Client: The target is an RES domain-containing protein from Betaproteobacteria: MTVALWRIATDTPQWSADDLTGKGAASRGSRWNHPGEALTFAATSVSLAAWETRAHIGQIAGKLPWNRFLVRIDVPDAVWAARRVLQRPVSVGWDAIPEGMVSRALGSAWLGSAASALLVVPSVIIDEEDNVLINPAHADAVALTATKVRRFVYDHRV

The starting minibinder is: SKKKKLKKAKKEFDKLFPKLDKYEKANGLVGGALLKMEKKDVRRMKKAAKVVADAGDEKYEDMMEDFDWWEEQQ

Computed backbone of the complex, before any changes:
Amino acid sequence: MTVALWRIATDTPQWSADDLTGKGAASRGSRWNHPGEALTFAATSVSLAAWETRAHIGQIAGKLPWNRFLVRIDVPDAVWAARRVLQRPVSVGWDAIPEGMVSRALGSAWLGSAASALLVVPSVIIDEEDNVLINPAHADAVALTATKVRRFVYDHRV
Amino acid sequence: SKKKKLKKAKKEFDKLFPKLDKYEKANGLVGGALLKMEKKDVRRMKKAAKVVADAGDEKYEDMMEDFDWWEEQQ
Repeated sequence: MTVALWRIATDTPQWSADDLTGKGAASRGSRWNHPGEALTFAATSVSLAAWETRAHIGQIAGKLPWNRFLVRIDVPDAVWAARRVLQRPVSVGWDAIPEGMVSRALGSAWLGSAASALLVVPSVIIDEEDNVLINPAHADAVALTATKVRRFVYDHRV
Repeated sequence: SKKKKLKKAKKEFDKLFPKLDKYEKANGLVGGALLKMEKKDVRRMKKAAKVVADAGDEKYEDMMEDFDWWEEQQ
């Protein structure tokens, strides 16, 4: 039995939508990591992944982008059981827009400690729900499998 | 030749890709990143990608959808 995590991502010649190495995030950093630190960001549900990626686009004219894949990440039970969880309430400033040092320090400390392959974090967008950070350098990360399930097309009303 | 054109296009695309990659976050998304790039760089990438896509490379064909979408936003 496995736990499923979800991404919506793009294929490029340089990286596949199902890539778990976190190289994109490593080049620029993100809410949870400094530049140079690799991690992969996943949602705990398909609907949360859709919200996270929709918010990322921001304001656009008309149609949403078409070149996207729904990716399922299968997590073995043992790896899921070993996950770390960022307990609520999280340190003040973690949810800053634009992202600040509080969340980056938390993610960086977790990455550096190699405590787990997975860290469960609150979603900035849907406070009651969680996203999961994946440390591609952790020994257990090799047990994760990613599958492009289908193309993901946003409902045109959103 | 066709082989030289293809190799040159891939090299041009690879040269410009770091500019796209700078705006990508942990989500692995291309569309939003293209909107943040300079238009001239996006059009150079698109031109190079089209040469490779026309030769049948599936990943460049996928990217042409992002470039076409980006043009519609202009």

Consultant: All structures and binding outcomes here are computed predictions, not measurements.

Client: What do G32L in binder helix 2 and D62N in helix 4 do?

Consultant: Predicted affinity is higher, making this variant the baseline. Leu32 reaches target Ile57 and Ile60, where glycine had no stable contact. Asn62 trades a salt bridge with target Arg151 for hydrogen bonds to both Arg151 and Asp11, probably relieving repulsion from Asp11. Either mutation could be responsible.

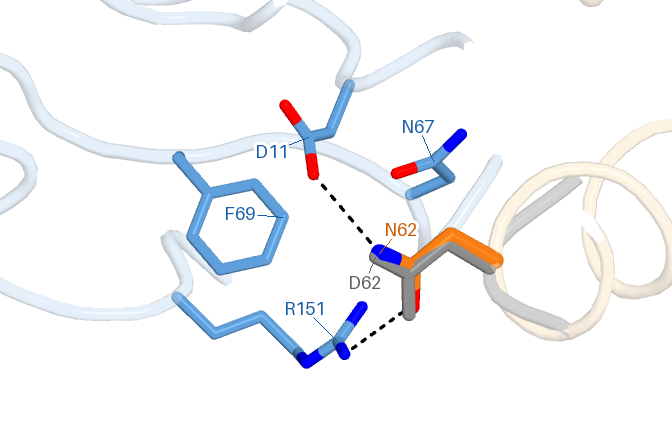
D62N beside target Asp11, Asn67, Phe69 and Arg151, with the old side chain gray, the new orange and the target blue. These views use one predicted model apiece and draw its polar contacts as dashes; the description keeps to bonds found in a majority of the models.

Client: And K25D in the binder's loop, with E65F in helix 4?

Consultant: The pair brings a predicted gain and is kept. Lys25 only grazed target Arg28, whereas Asp25 hydrogen-bonds to target His56. Phe65 gives up glutamate's salt bridge but lies against the same target residues, Trp66 and Arg151.

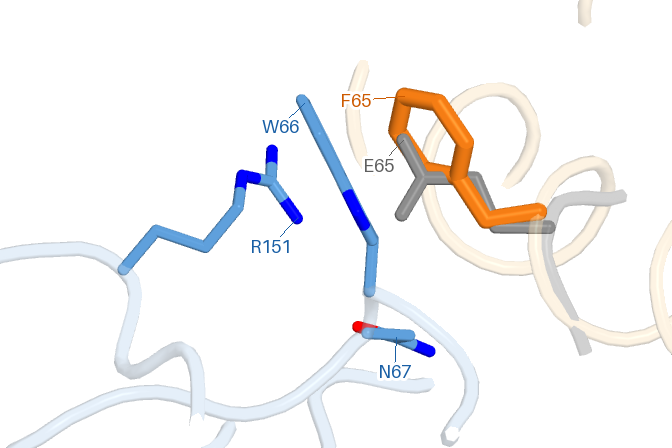
E65F beside target Trp66, Asn67 and Arg151.

Client: What about D25S?

Consultant: Predicted affinity is much lower. Serine loses the hydrogen bond to target His56, and neighboring loop contacts disappear too. Aspartate's reach and charge may anchor this stretch.

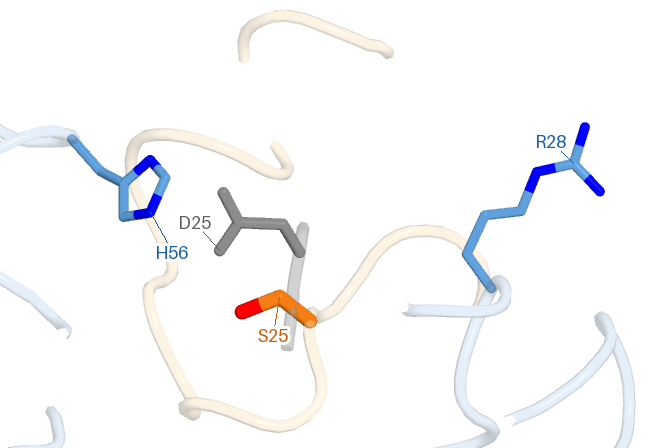
D25S near target Arg28 and His56.

Client: How does N27L fare, in the same loop?

Consultant: Predicted affinity is about the same, so Asn27 stays. Leucine still touches target His56 and adds Phe41, but the backbone hydrogen bond to target Arg68 goes, perhaps an even trade.

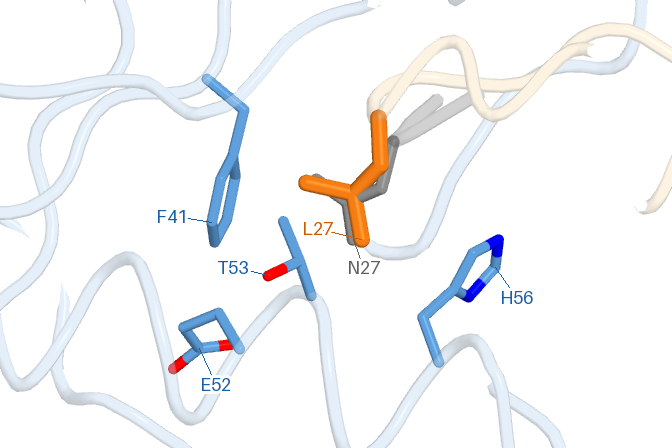
N27L among target Phe41, Glu52, Thr53 and His56.

Client: And A26D next door?

Consultant: There is essentially no predicted change, and the baseline stands. Aspartate rests against target Ala25 and Ser30, which alanine only brushed. The cost of shedding water from its charge may offset that contact.

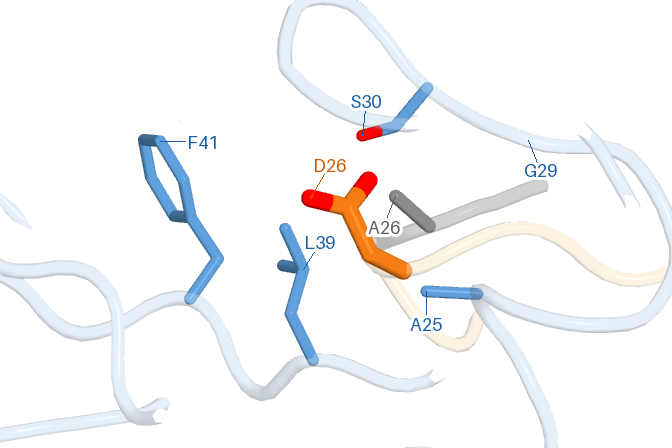
A26D near target Ala25, Ser30 and Phe41.

Client: What does reverting with N62D do?

Consultant: It gives a predicted loss. The salt bridge to target Arg151 returns, but the hydrogen bond to target Asp11 and contact with Phe69 go. This isolates asparagine's value, plausibly because a neutral amide can partner both opposite charges.

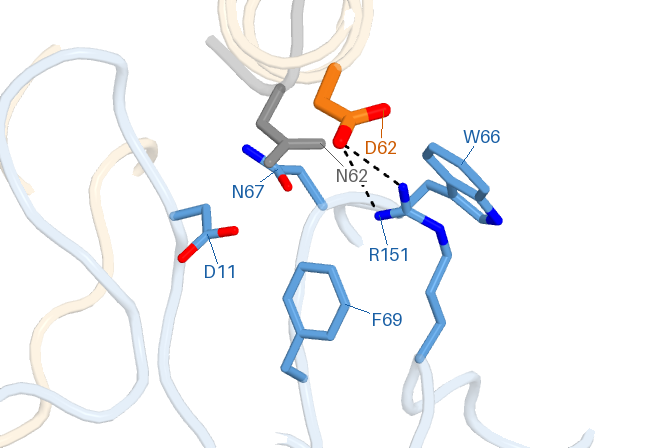
N62D beside target Asp11, Phe69 and Arg151.

Client: How about Y60F with F65H, both in helix 4?

Consultant: Predicted affinity holds roughly level, and neither is kept. Phe60 meets target Pro13 as tyrosine did, suggesting the hydroxyl is dispensable. His65 retains contact with target Trp66 but not Arg151.

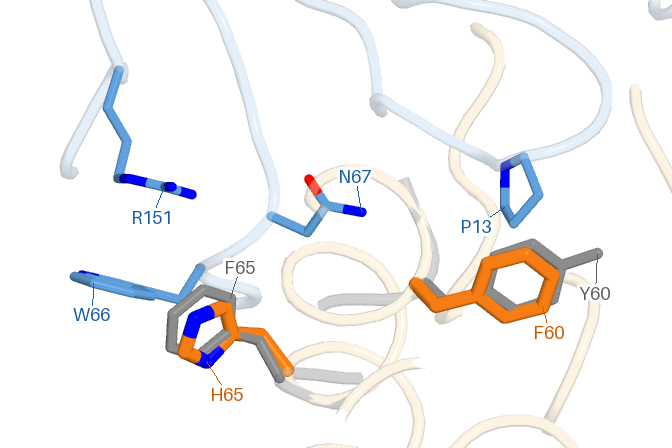
Y60F and F65H with target Pro13, Trp66 and Arg151.

Client: And D25T with Q73M, near the binder's C-terminus?

Consultant: Predicted affinity is lower. Thr25 touches target Trp15 instead of bonding to His56, and nearby contacts rearrange. Met73, like glutamine, hardly reaches the target. The serine result points toward position 25, though this pair cannot prove it.

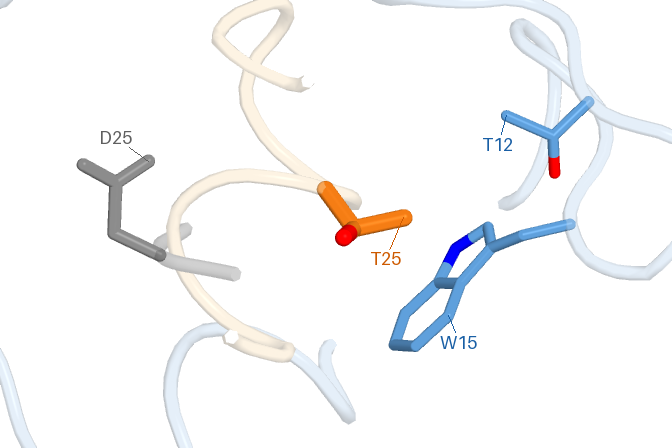
D25T near target Thr12 and Trp15, with the old binder laid onto the new pose.

Client: What happens with M63A in helix 4?

Consultant: A large predicted loss follows. Methionine lies against target Thr12 and Pro13, while alanine only skims that loop, probably leaving a gap.

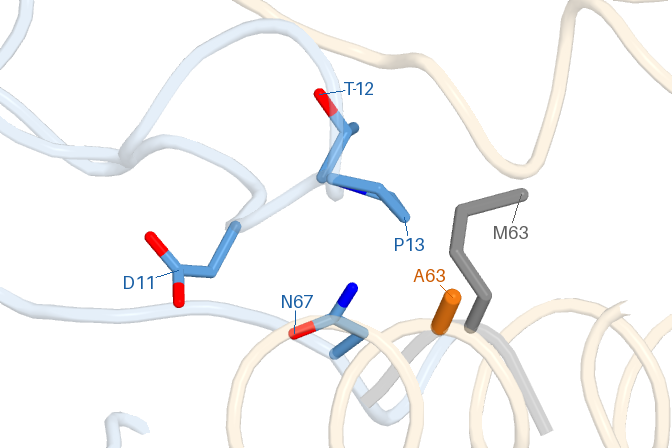
M63A beside target Asp11, Thr12, Pro13 and Asn67.

Client: What of the loop mutations E24K and N27H?

Consultant: Together they lower predicted affinity. Lys24 keeps target Trp15 and adds Lys23, Gly24 and a backbone hydrogen bond to Ser27. His27 keeps target His56 but loses the backbone bond to Arg68. Leucine lost that bond without a net penalty, so the contacts offer no clear explanation.

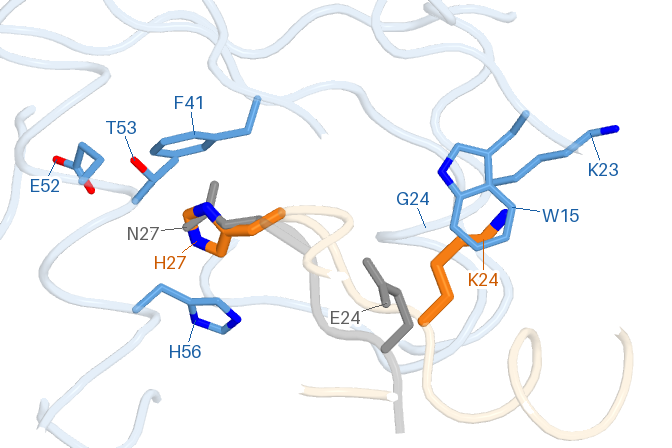
E24K and N27H with target Trp15, Lys23, Gly24 and His56.

Client: And reversing a helix 4 charge with K59E?

Consultant: That is a predicted loss. Lysine lies along target Asp11, Thr12, Pro13 and Ser16. Glutamate retains only the packing against Pro13 and brings a negative charge near Asp11, which likely repels it.

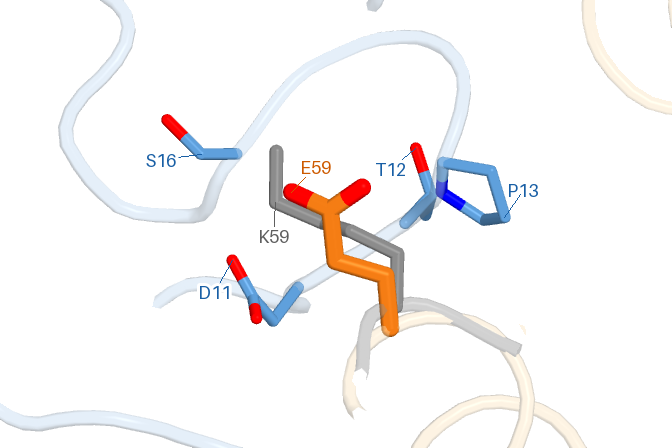
K59E beside target Asp11, Thr12, Pro13 and Ser16.

Client: What does N62W do?

Consultant: Predicted affinity falls sharply. Tryptophan contacts target Trp66, Asn67 and Arg151 but forfeits the hydrogen bonds to Asp11 and Arg151, and binder Phe65 loses Arg151. Bulk seems a poor substitute for those polar bonds.

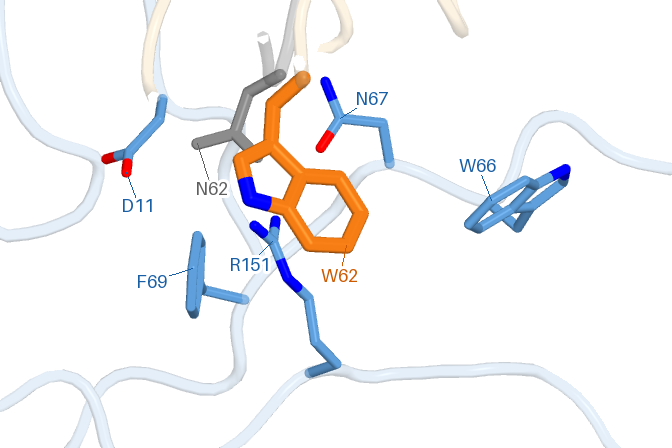
N62W among target Asp11, Trp66, Asn67 and Arg151.

Client: How about F13E in helix 1?

Consultant: The predicted loss is large. Phenylalanine covers target Pro13, whereas glutamate finds no lasting partner, and neighboring binder contacts with target Gln14 and Trp15 disappear. Proline's ring probably favors an aromatic face over a charge.

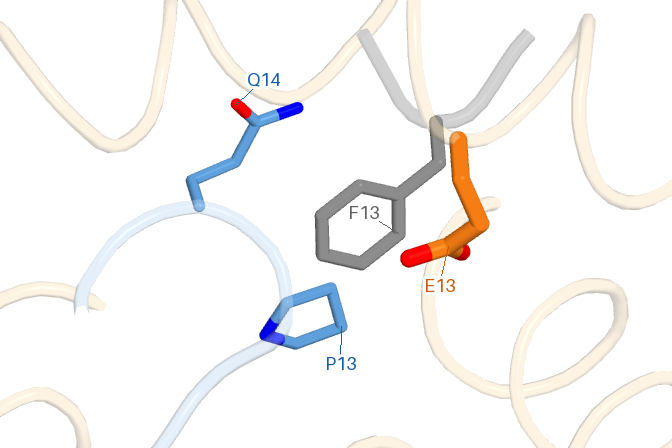
F13E near target Pro13 and Gln14.

Client: And L29D in the loop, combined with N62D?

Consultant: Predicted affinity is lower. Asp29 replaces leucine's packing against target Pro65 and Arg68 with a salt bridge to Arg68, while Asp62 sits near target Asp11's like charge. N62D alone is already unfavorable, so Asp29's share is unclear.

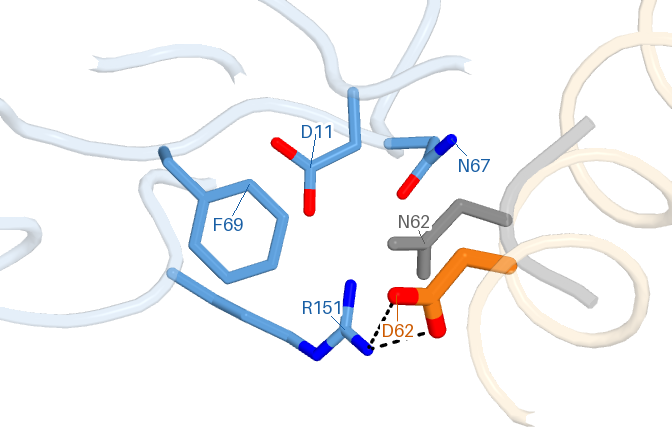
N62D with target Asp11, Asn67, Phe69 and Arg151.

Client: What about V30F in helix 2, with K59R?

Consultant: This variant has much lower predicted affinity. Phe30 keeps target Thr10 and adds Thr12, and Arg59 adds hydrogen bonds to the target backbone at Thr12 and Pro13. Elsewhere, binder Leu29 loses target Arg68 and binder Glu24 loses target Trp15. Crowding is possible, but the contacts do not explain so large a drop.

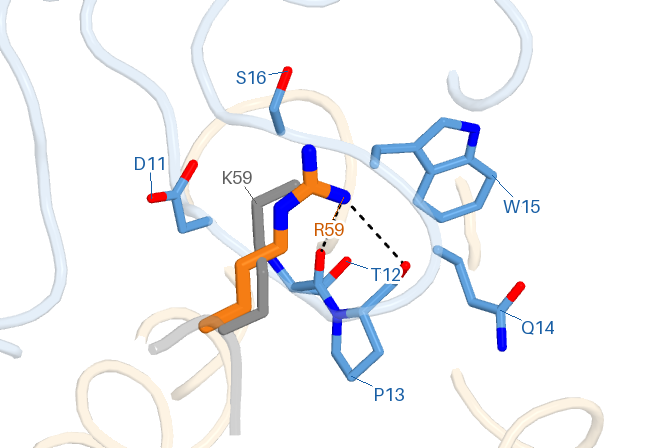
K59R along target Asp11 through Ser16.

Client: How does G28Y in the loop fare?

Consultant: It produces a large predicted loss. Glycine's backbone hydrogen-bonds to target Thr10 and Arg68. The tyrosine variant cannot be placed reliably, so its contacts are unknown; the ring may simply lack room.

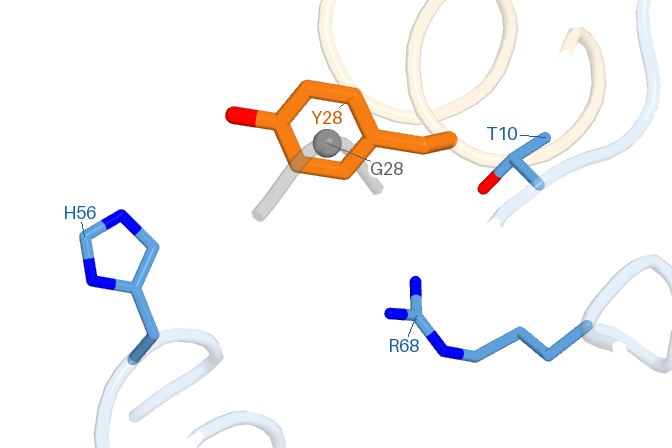
G28Y near target Thr10, His56 and Arg68, with the variant laid onto the earlier design's pose.

Client: And L29P beside it?

Consultant: Predicted affinity is higher, and Pro29 joins the baseline. It keeps target Pro65 and Arg68 and adds Ile57, although binder Gly28 loses its bond to target Thr10. The compact ring may fit this patch while stiffening the loop.

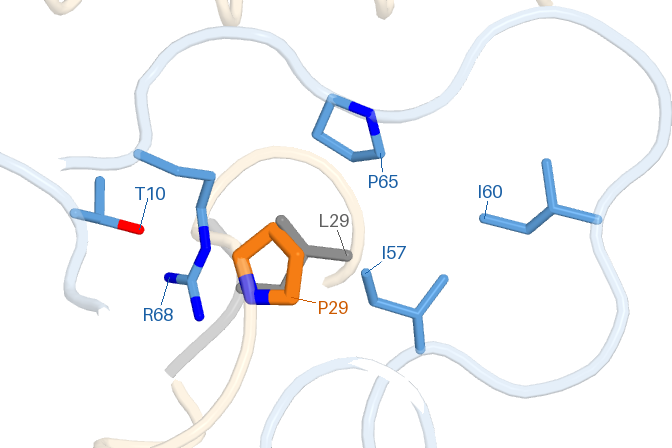
L29P among target Ile57, Pro65 and Arg68.

Client: What does A26I do?

Consultant: It yields a predicted gain and is carried forward. Alanine touched target Gly24 and Ala25; isoleucine contacts Ala25, Ser30 and Phe41, with a backbone hydrogen bond to target Arg7. Binder Asn27 also gains target Glu52 and Thr53. Since aspartate made no difference on an earlier baseline, nonpolar bulk may be what helps.

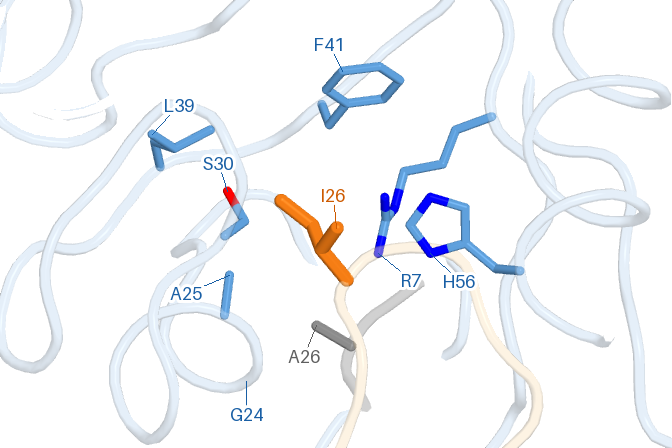
A26I beside target Arg7, Ala25, Ser30 and Phe41.

Client: And P29E with D66H in helix 4?

Consultant: Predicted affinity drops steeply. Glu29 forms a salt bridge with target Arg68 but loses Pro65. His66 keeps the hydrogen bond to target Asn67 and adds contacts with Thr10 and Asp11. Meanwhile, binder Ile26 loses target Arg7 and Phe41. Removing proline may unsettle the loop, but neither mutation is isolated.

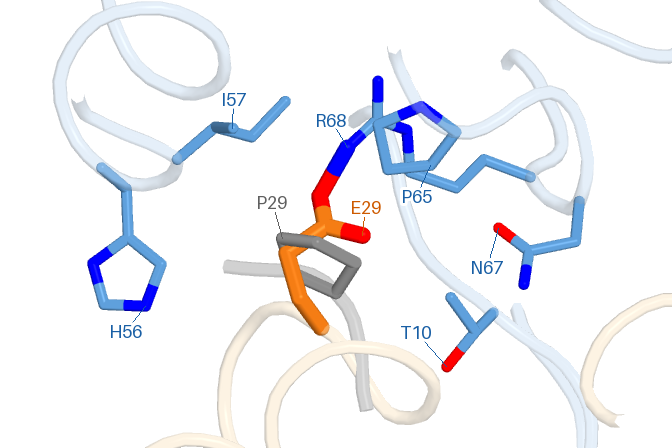
P29E near target Ile57, Pro65 and Arg68.

Client: Which design is best overall?

Consultant: The one carrying K25D, A26I, L29P, G32L, D62N and E65F, with a confidently modelled interface and much higher predicted affinity than the start: SKKKKLKKAKKEFDKLFPKLDKYEDINGPVGLALLKMEKKDVRRMKKAAKVVADAGDEKYENMMFDFDWWEEQQ

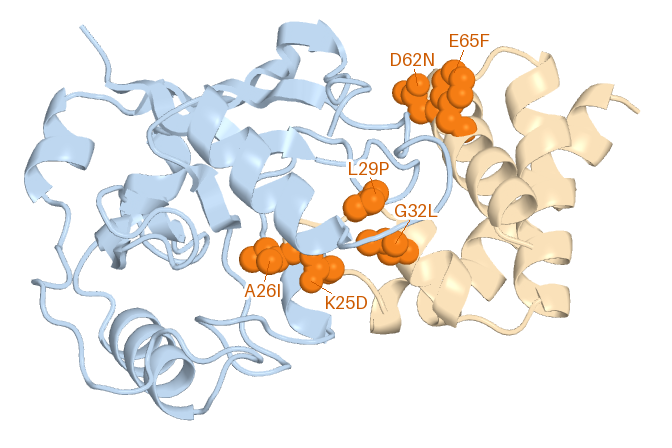
The final complex, with the target pale blue, the binder pale orange and mutated side chains as orange spheres.

Client: So what does this target want from a binder?

Consultant: In the binder's loop, the predictions favor Asp25 to bond with target His56, nonpolar Ile26 against target Phe41, tiny Gly28, and Pro29 against target Ile57 and Pro65. Around target Pro13, they favor aromatic Phe13, long hydrophobic Met63 and positive Lys59 on the binder. Between target Asp11 and Arg151, they prefer the neutral amide of binder Asn62. Binder Leu32 and Phe65 supply hydrophobic contacts, though their separate benefits are unproven.

The predictions disfavor acids at binder positions 13, 59 and 62, shorter side chains at 25 and 63, and large rings at 28 and 62. Extra contacts or salt bridges do not by themselves raise predicted affinity, especially when existing loop contacts are lost.